Target, polyhydroxyalkanoic acid system protein from Gammaproteobacteria: MSQISVERSHSLGLETARAKVGALAEKLTRDYGVECRWEGDTLQFSRTGVDGRIEVGEDKVRVDATLGFFFSALSSQIEHEIEKKLDKALQA

Starting antibody Fv, numbered sequentially along each chain: VH: EVQLQESGPSLVKPSQTLSLTCSVTGVSITRGWWNWIRKFPGNKFEYMGYITYRRSTYYNPSLKSRISFTRDTSKNQFYLKLNSVTTEDTATYYCAILEDGIWGAGTTVTVSS VL: DVVMTQSPVSLPVSLGDQASISCRSSQSLLLPFGFTFLHWFLQKPGQSPKLLIYKASNRFSGVPDRFSGSGSGTDFTFKISRVEAEDLGVYFCFQTYQNVYTFGGGTKLEIK

Predicted structure:
Amino acid sequence: MSQISVERSHSLGLETARAKVGALAEKLTRDYGVECRWEGDTLQFSRTGVDGRIEVGEDKVRVDATLGFFFSALSSQIEHEIEKKLDKALQA
Amino acid sequence: EVQLQESGPSLVKPSQTLSLTCSVTGVSITRGWWNWIRKFPGNKFEYMGYITYRRSTYYNPSLKSRISFTRDTSKNQFYLKLNSVTTEDTATYYCAILEDGIWGAGTTVTVSS
Amino acid sequence: DVVMTQSPVSLPVSLGDQASISCRSSQSLLLPFGFTFLHWFLQKPGQSPKLLIYKASNRFSGVPDRFSGSGSGTDFTFKISRVEAEDLGVYFCFQTYQNVYTFGGGTKLEIK
């Protein structure tokens, strides 16, 4: 199994950042077949082979994920894509 | 060597609850994705869902509120309960780690009066 | 749900023949980064399912190189270059692209 951990600072505030992460969640559901659920300000996402969360705060967003065998060969590519999407989504 | 073994009743009456156990050896269930699949007569497989190591669950919508999964890490087991069974639930039930290609041998459950 | 259509239902062969099995999905199984979450397994009577090919074209550990898979999007093919007696059984495709995961109806590989 592989682990991904990515954190980014932002100046959007909690409400705006949460909305941006919510929009990303809709894309994840559509494009990757994950199930997403909010628990407070943390978005849980899961499918067989992928399990993780996005913690949204006032000035930072943190993504943690565990990848199973079918995904783990590309964990660095997936991590870089997460970094890119967070950087784009969190721009003010 | 990782092994999965299903156990439970072979005969259940209609309207009762089917309870099955998957016993896991060779790896801890505190990691991974733990799946239930069933095979109907006629080579028809149906994915039932999974429970994760963090107790997150997915259930096939066709089984809706009839199904639940739980686990017991001290026994290294995970469980299936299927409520209100009918003859259409007659199948061989498998537990599996799909990405590792590891399936149990299956347990055949007949639902009959 | 993603519908998986597998053909033929039965495939009679002689030992040493090439075998080819088709699987078609009702929607694309392609994920970003070129992942294709279509897999093939074999089940013999009284035995556990055995994973052979994962992500369309990757042979699982311990699977002989006479087994291969190909395809992308919605059309997938599984091939055995030279059938041996140990290859007989029922072959299934299945997708883990999105929940609920679904399976083809199976192809029985049997001797003529």

All structures and effects described here are computed, and none has been confirmed by experiment.

## Mutant 1

What do heavy-chain W33Y and light-chain H39Y do to the starting template?

Prediction: They greatly diminish binding, and no reliable complex emerges. Heavy-chain W33 lies against target M1, T48 through D51, T66 and G68, while light-chain H39 touches target F70. Tyrosine may cover too little at the first site or crowd the second.

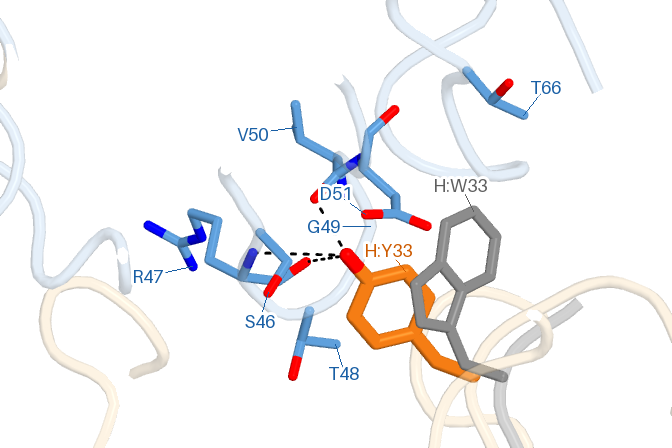
Heavy-chain W33Y beside target S46 through D51 and T66, with the old side chain gray, the new one orange and target residues blue. Here and below, any dashes link polar atoms that lie close in one sampled model; the text follows the consensus of the predictions, so the two can differ.

## Mutant 2

How does light-chain F37L fare with light-chain Y101K?

Prediction: Binding is essentially unchanged, so the template stays. L37 keeps contact with target F70 but loses F71. K101, like the tyrosine, touches and hydrogen-bonds to target T48. Elsewhere, a new bond from light-chain N99 to T48 may offset lost bonding between heavy-chain Y50 and target S46.

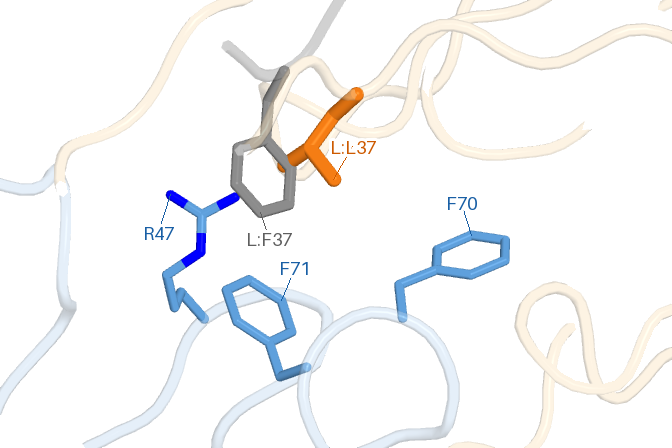
Light-chain F37L with target R47, F70 and F71.

## Mutant 3

What follows from heavy-chain Y53P in CDR-H2?

Prediction: It boosts binding and enters the template. Proline gives up the tyrosine's hydrogen bonds to target D51 and T66 but still rests on D51. Heavy-chain T52 now bonds to D51, and heavy-chain Y50 settles against target S46. The rigid proline may shape the loop to suit these neighbors.

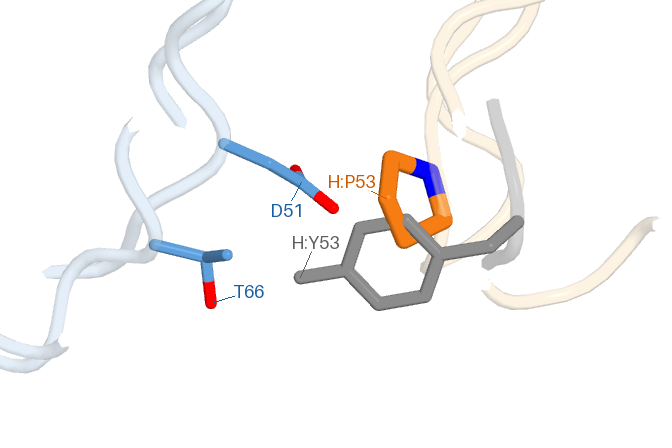
Heavy-chain Y53P with target D51 and T66.

## Mutant 4

How does light-chain K55Y affect the template?

Prediction: Binding diminishes, and lysine stays. Tyrosine still touches target F70 but loses the hydrogen bond to its backbone. Light-chain F37 and H39 also lose F70, and light-chain Y54 loses target F69, suggesting that the added ring disturbs the surrounding fit.

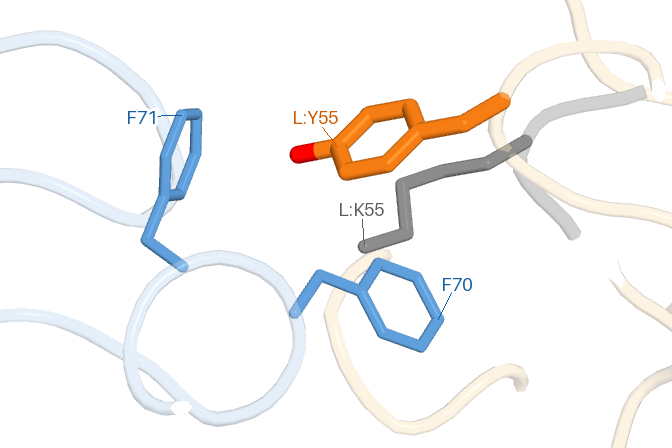
Light-chain K55Y with target F70 and F71.

## Mutant 5

What happens with heavy-chain Y50F and T52F?

Prediction: The pair sharply diminishes binding and is dropped. Y50 hydrogen-bonds to target S46 and the R47 backbone, whereas F50 only grazes R47. F52 touches target D51 without threonine's hydrogen bond. Both substitutions remove a hydroxyl facing a polar surface, a plausible cause of the loss.

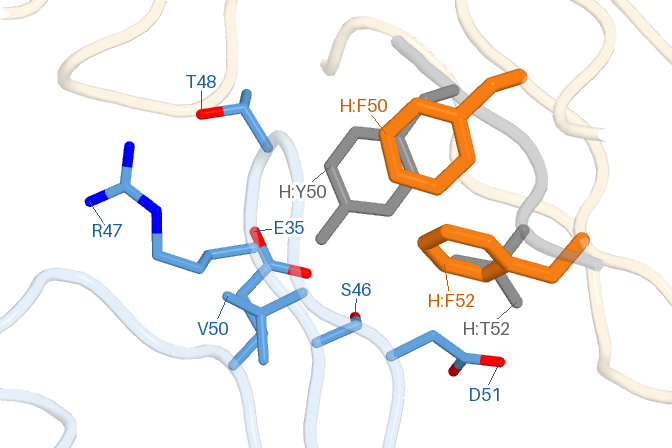
Heavy-chain Y50F and T52F with target E35, S46 through T48, V50 and D51.

## Mutant 6

What comes of heavy-chain S56A with light-chain F37Y?

Prediction: Binding is diminished, and neither is kept. Position 56 has only glancing contacts as serine or alanine. Y37 preserves packing on target F70 and F71 and adds a hydrogen bond to the F70 backbone. These contacts do not explain the decline.

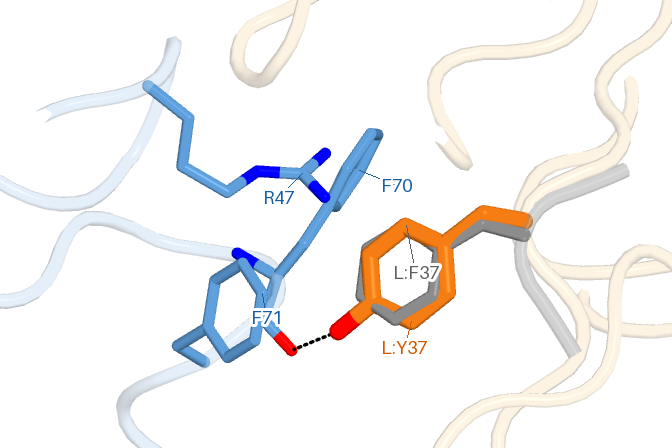
Light-chain F37Y with target R47, F70 and F71.

## Mutant 7

How do heavy-chain T52K and light-chain Y54E perform?

Prediction: They strongly diminish binding, leaving no dependable pose. Lysine could in principle pair with target D51, but may be too long for threonine's place. Glutamate puts a charge where an aromatic ring meets target F69 and F70. Either could be responsible.

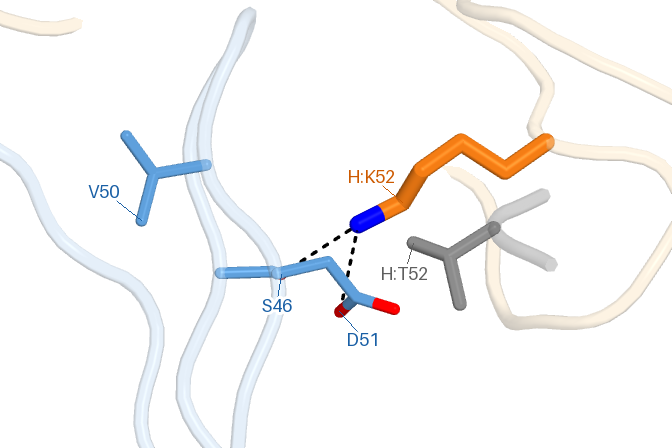
Heavy-chain T52K with target S46, V50 and D51.

## Mutant 8

What is the effect of heavy-chain R54Y with light-chain T96D?

Prediction: Binding holds about level, and the template stands. Y54 still touches target D51 but loses arginine's salt bridge to it and hydrogen bonds to target Q44 and G52. It also removes a positive charge near target R53. D96 gains a salt bridge to target R47, so gains and losses may cancel.

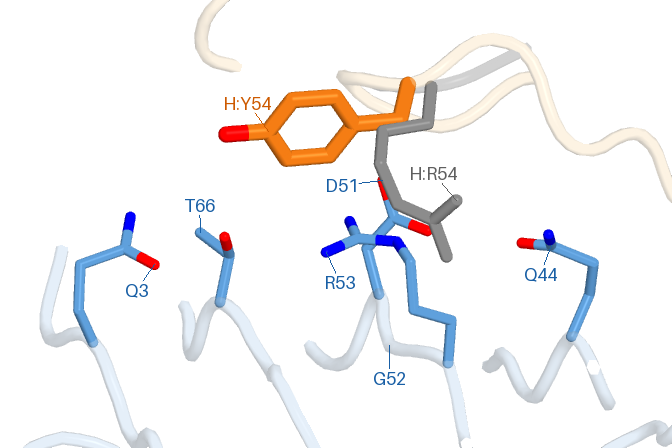
Heavy-chain R54Y with target Q3, Q44, D51 through R53 and T66.

## Mutant 9

Where do light-chain L31V and Y101R lead?

Prediction: Binding is greatly diminished, with no trustworthy placement of the antibody. Valine may be too short to reach target Y32 as leucine does. Arginine replaces a ring against target T48, although lysine is tolerated there in mutant 2, so charge alone seems an unlikely explanation.

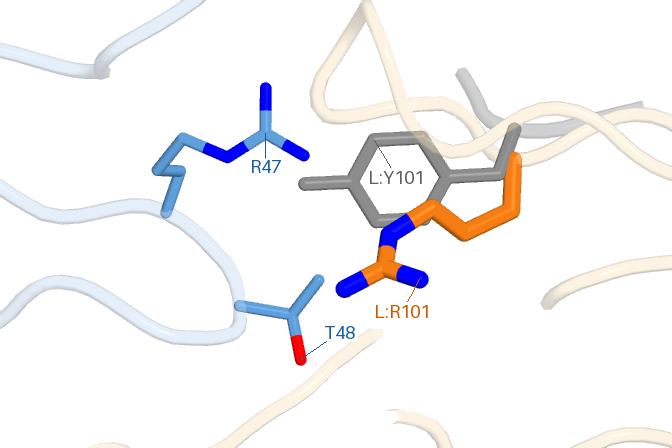
Light-chain Y101R laid onto the template's pose, with target R47 and T48.

## Mutant 10

What does light-chain L31F do alone?

Prediction: It makes little difference to binding and is not adopted here. Phenylalanine keeps leucine's contact with target Y32 and also reaches F71. Meanwhile, heavy-chain R54 loses target G52, perhaps offsetting the gain.

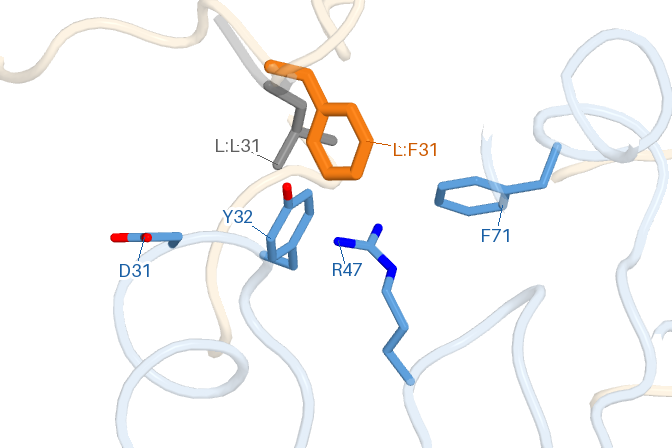
Light-chain L31F with target D31, Y32, R47 and F71.

## Mutant 11

How does light-chain F37L fare with light-chain V100P?

Prediction: Together they boost binding, and both join the template. L37 only brushes target F70 and F71, but light-chain L31 now reaches F71 and light-chain F35 reaches F70. Position 100 has no lasting target contact before or after. The benefit may be indirect, with leucine making room and proline stiffening CDR-L3.

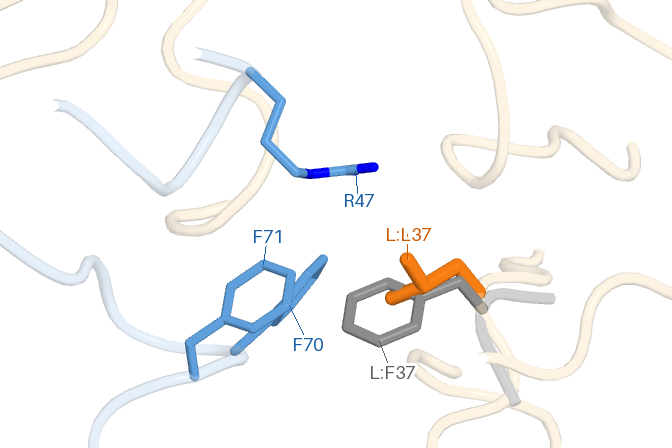
Light-chain F37L with target R47, F70 and F71.

## Mutant 12

What results from heavy-chain R54I and light-chain P32F?

Prediction: A large drop in binding rules the pair out. I54 still touches target D51 but cannot hydrogen-bond through its side chain. F32 loses proline's packing on target Y32 and merely skims D31. Replacing proline may also reshape CDR-L1, since light-chain F35 loses target F70.

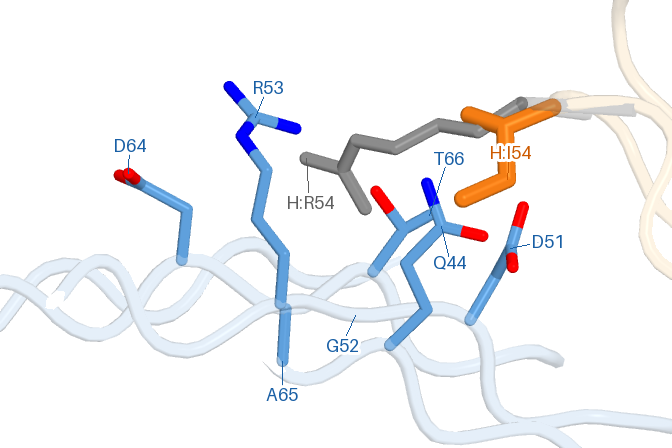
Heavy-chain R54I with target Q44, D51 through R53 and D64 through T66.

## Mutant 13

What happens when light-chain L31F accompanies light-chain Y54W?

Prediction: Binding is boosted, and the template takes both. F31 retains contact with target Y32 and F71, and framework W54 with target F69 and F70, possibly filling the space better. Light-chain Y97 gains target D31 and Y32, while light-chain K55 loses its bond to F70. L31F alone is neutral in an earlier template, which hints at a role for tryptophan without isolating it.

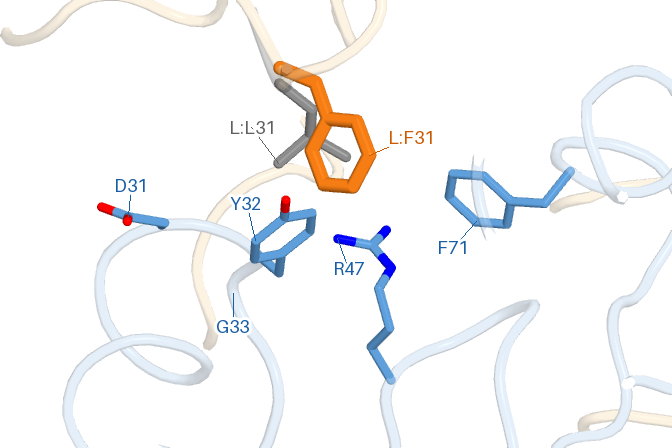
Light-chain L31F with target D31 through G33, R47 and F71.

## Mutant 14

How does the template respond to heavy-chain R54D and light-chain P32I?

Prediction: Binding diminishes steeply, so both are discarded. D54 loses the hydrogen bond to target Q44 and sets a negative charge beside target D51, probably causing repulsion. I32 still touches target Y32, but light-chain F33 and Y97 no longer do.

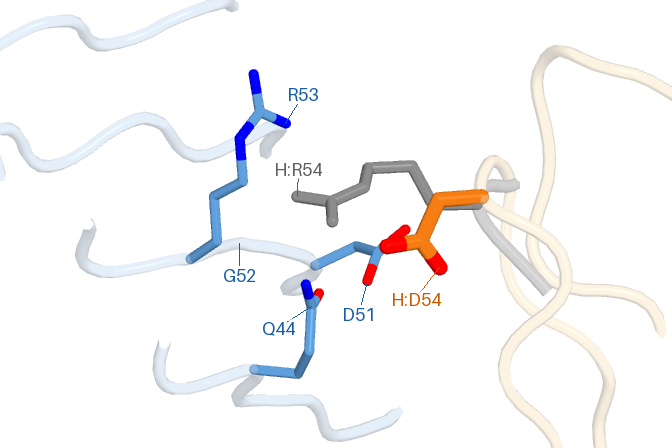
Heavy-chain R54D with target Q44 and D51 through R53.

## Mutant 15

What do heavy-chain R31M and W33D bring?

Prediction: They severely diminish binding, and no credible complex forms. R31 touches only target M1, whereas W33 covers a broad patch and hydrogen-bonds to the target backbone at R47 and V50. A small, charged aspartate near target D51 is the likelier problem, though neither substitution is tested alone.

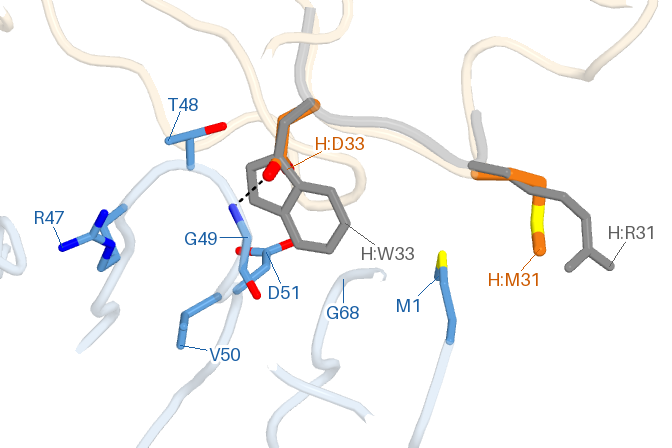
Heavy-chain W33D and R31M with target M1, R47 through D51 and G68.

## Mutant 16

What is the result of heavy-chain P53Y with light-chain F35N?

Prediction: Binding is heavily diminished, and the template is retained. Y53 regains its hydrogen bond to target T66 but undoes the favorable substitution of mutant 3. Polar N35 keeps target L74 and loses F71, probably weakening this hydrophobic cluster.

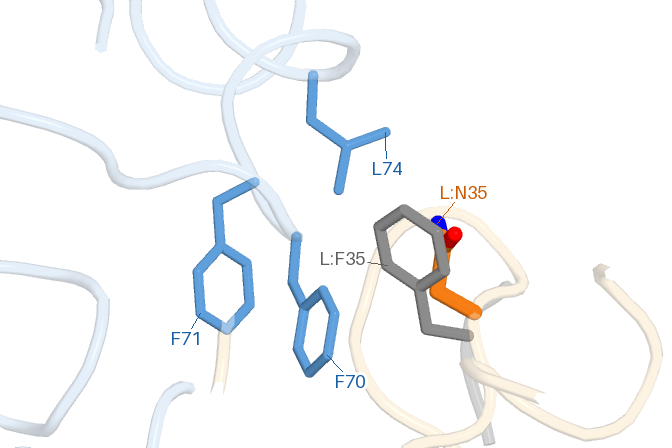
Light-chain F35N with target F70, F71 and L74.

## The resulting design

Mutant 13 is the best overall, with far stronger predicted binding than the start and a confidently modelled interface. It carries heavy-chain Y53P and light-chain L31F, F37L, Y54W and V100P.

Final sequence: VH: EVQLQESGPSLVKPSQTLSLTCSVTGVSITRGWWNWIRKFPGNKFEYMGYITPRRSTYYNPSLKSRISFTRDTSKNQFYLKLNSVTTEDTATYYCAILEDGIWGAGTTVTVSS VL: DVVMTQSPVSLPVSLGDQASISCRSSQSLLFPFGFTLLHWFLQKPGQSPKLLIWKASNRFSGVPDRFSGSGSGTDFTFKISRVEAEDLGVYFCFQTYQNPYTFGGGTKLEIK

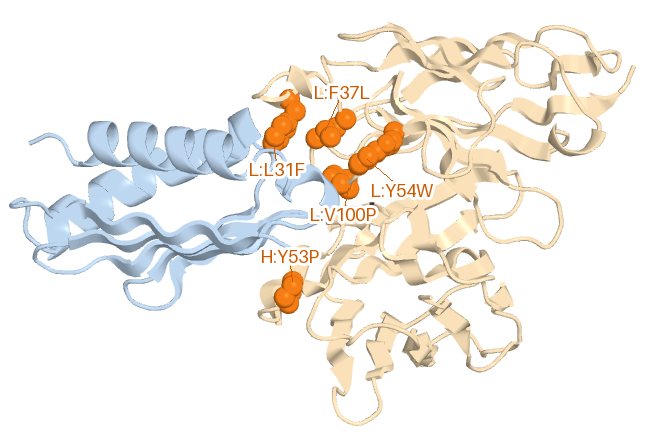
The final complex, with the target pale blue, the antibody pale orange and side chains that differ from the start as orange spheres.

## What the target wants

Along target S46 through D51, the predictions favor a broad ring at heavy-chain W33, hydroxyls at heavy-chain Y50 and T52, and proline at heavy-chain 53. Heavy-chain R54 suits the neighborhood of target Q44 and D51, though tyrosine is tolerated alongside light-chain T96D.

Around target Y32, F69 through F71 and L74, they favor hydrophobic light-chain residues: F31, P32, F35 and W54, with the smaller L37 accompanied by P100 in CDR-L3.

The predictions disfavor tyrosine at light-chain 55. Judging from paired substitutions, they also argue against replacing heavy-chain W33 or light-chain P32, adding bulk at heavy-chain 52, placing acids near target D51, and putting strongly polar side chains against the target's phenylalanines. An extra hydrogen bond does not by itself ensure better predicted binding.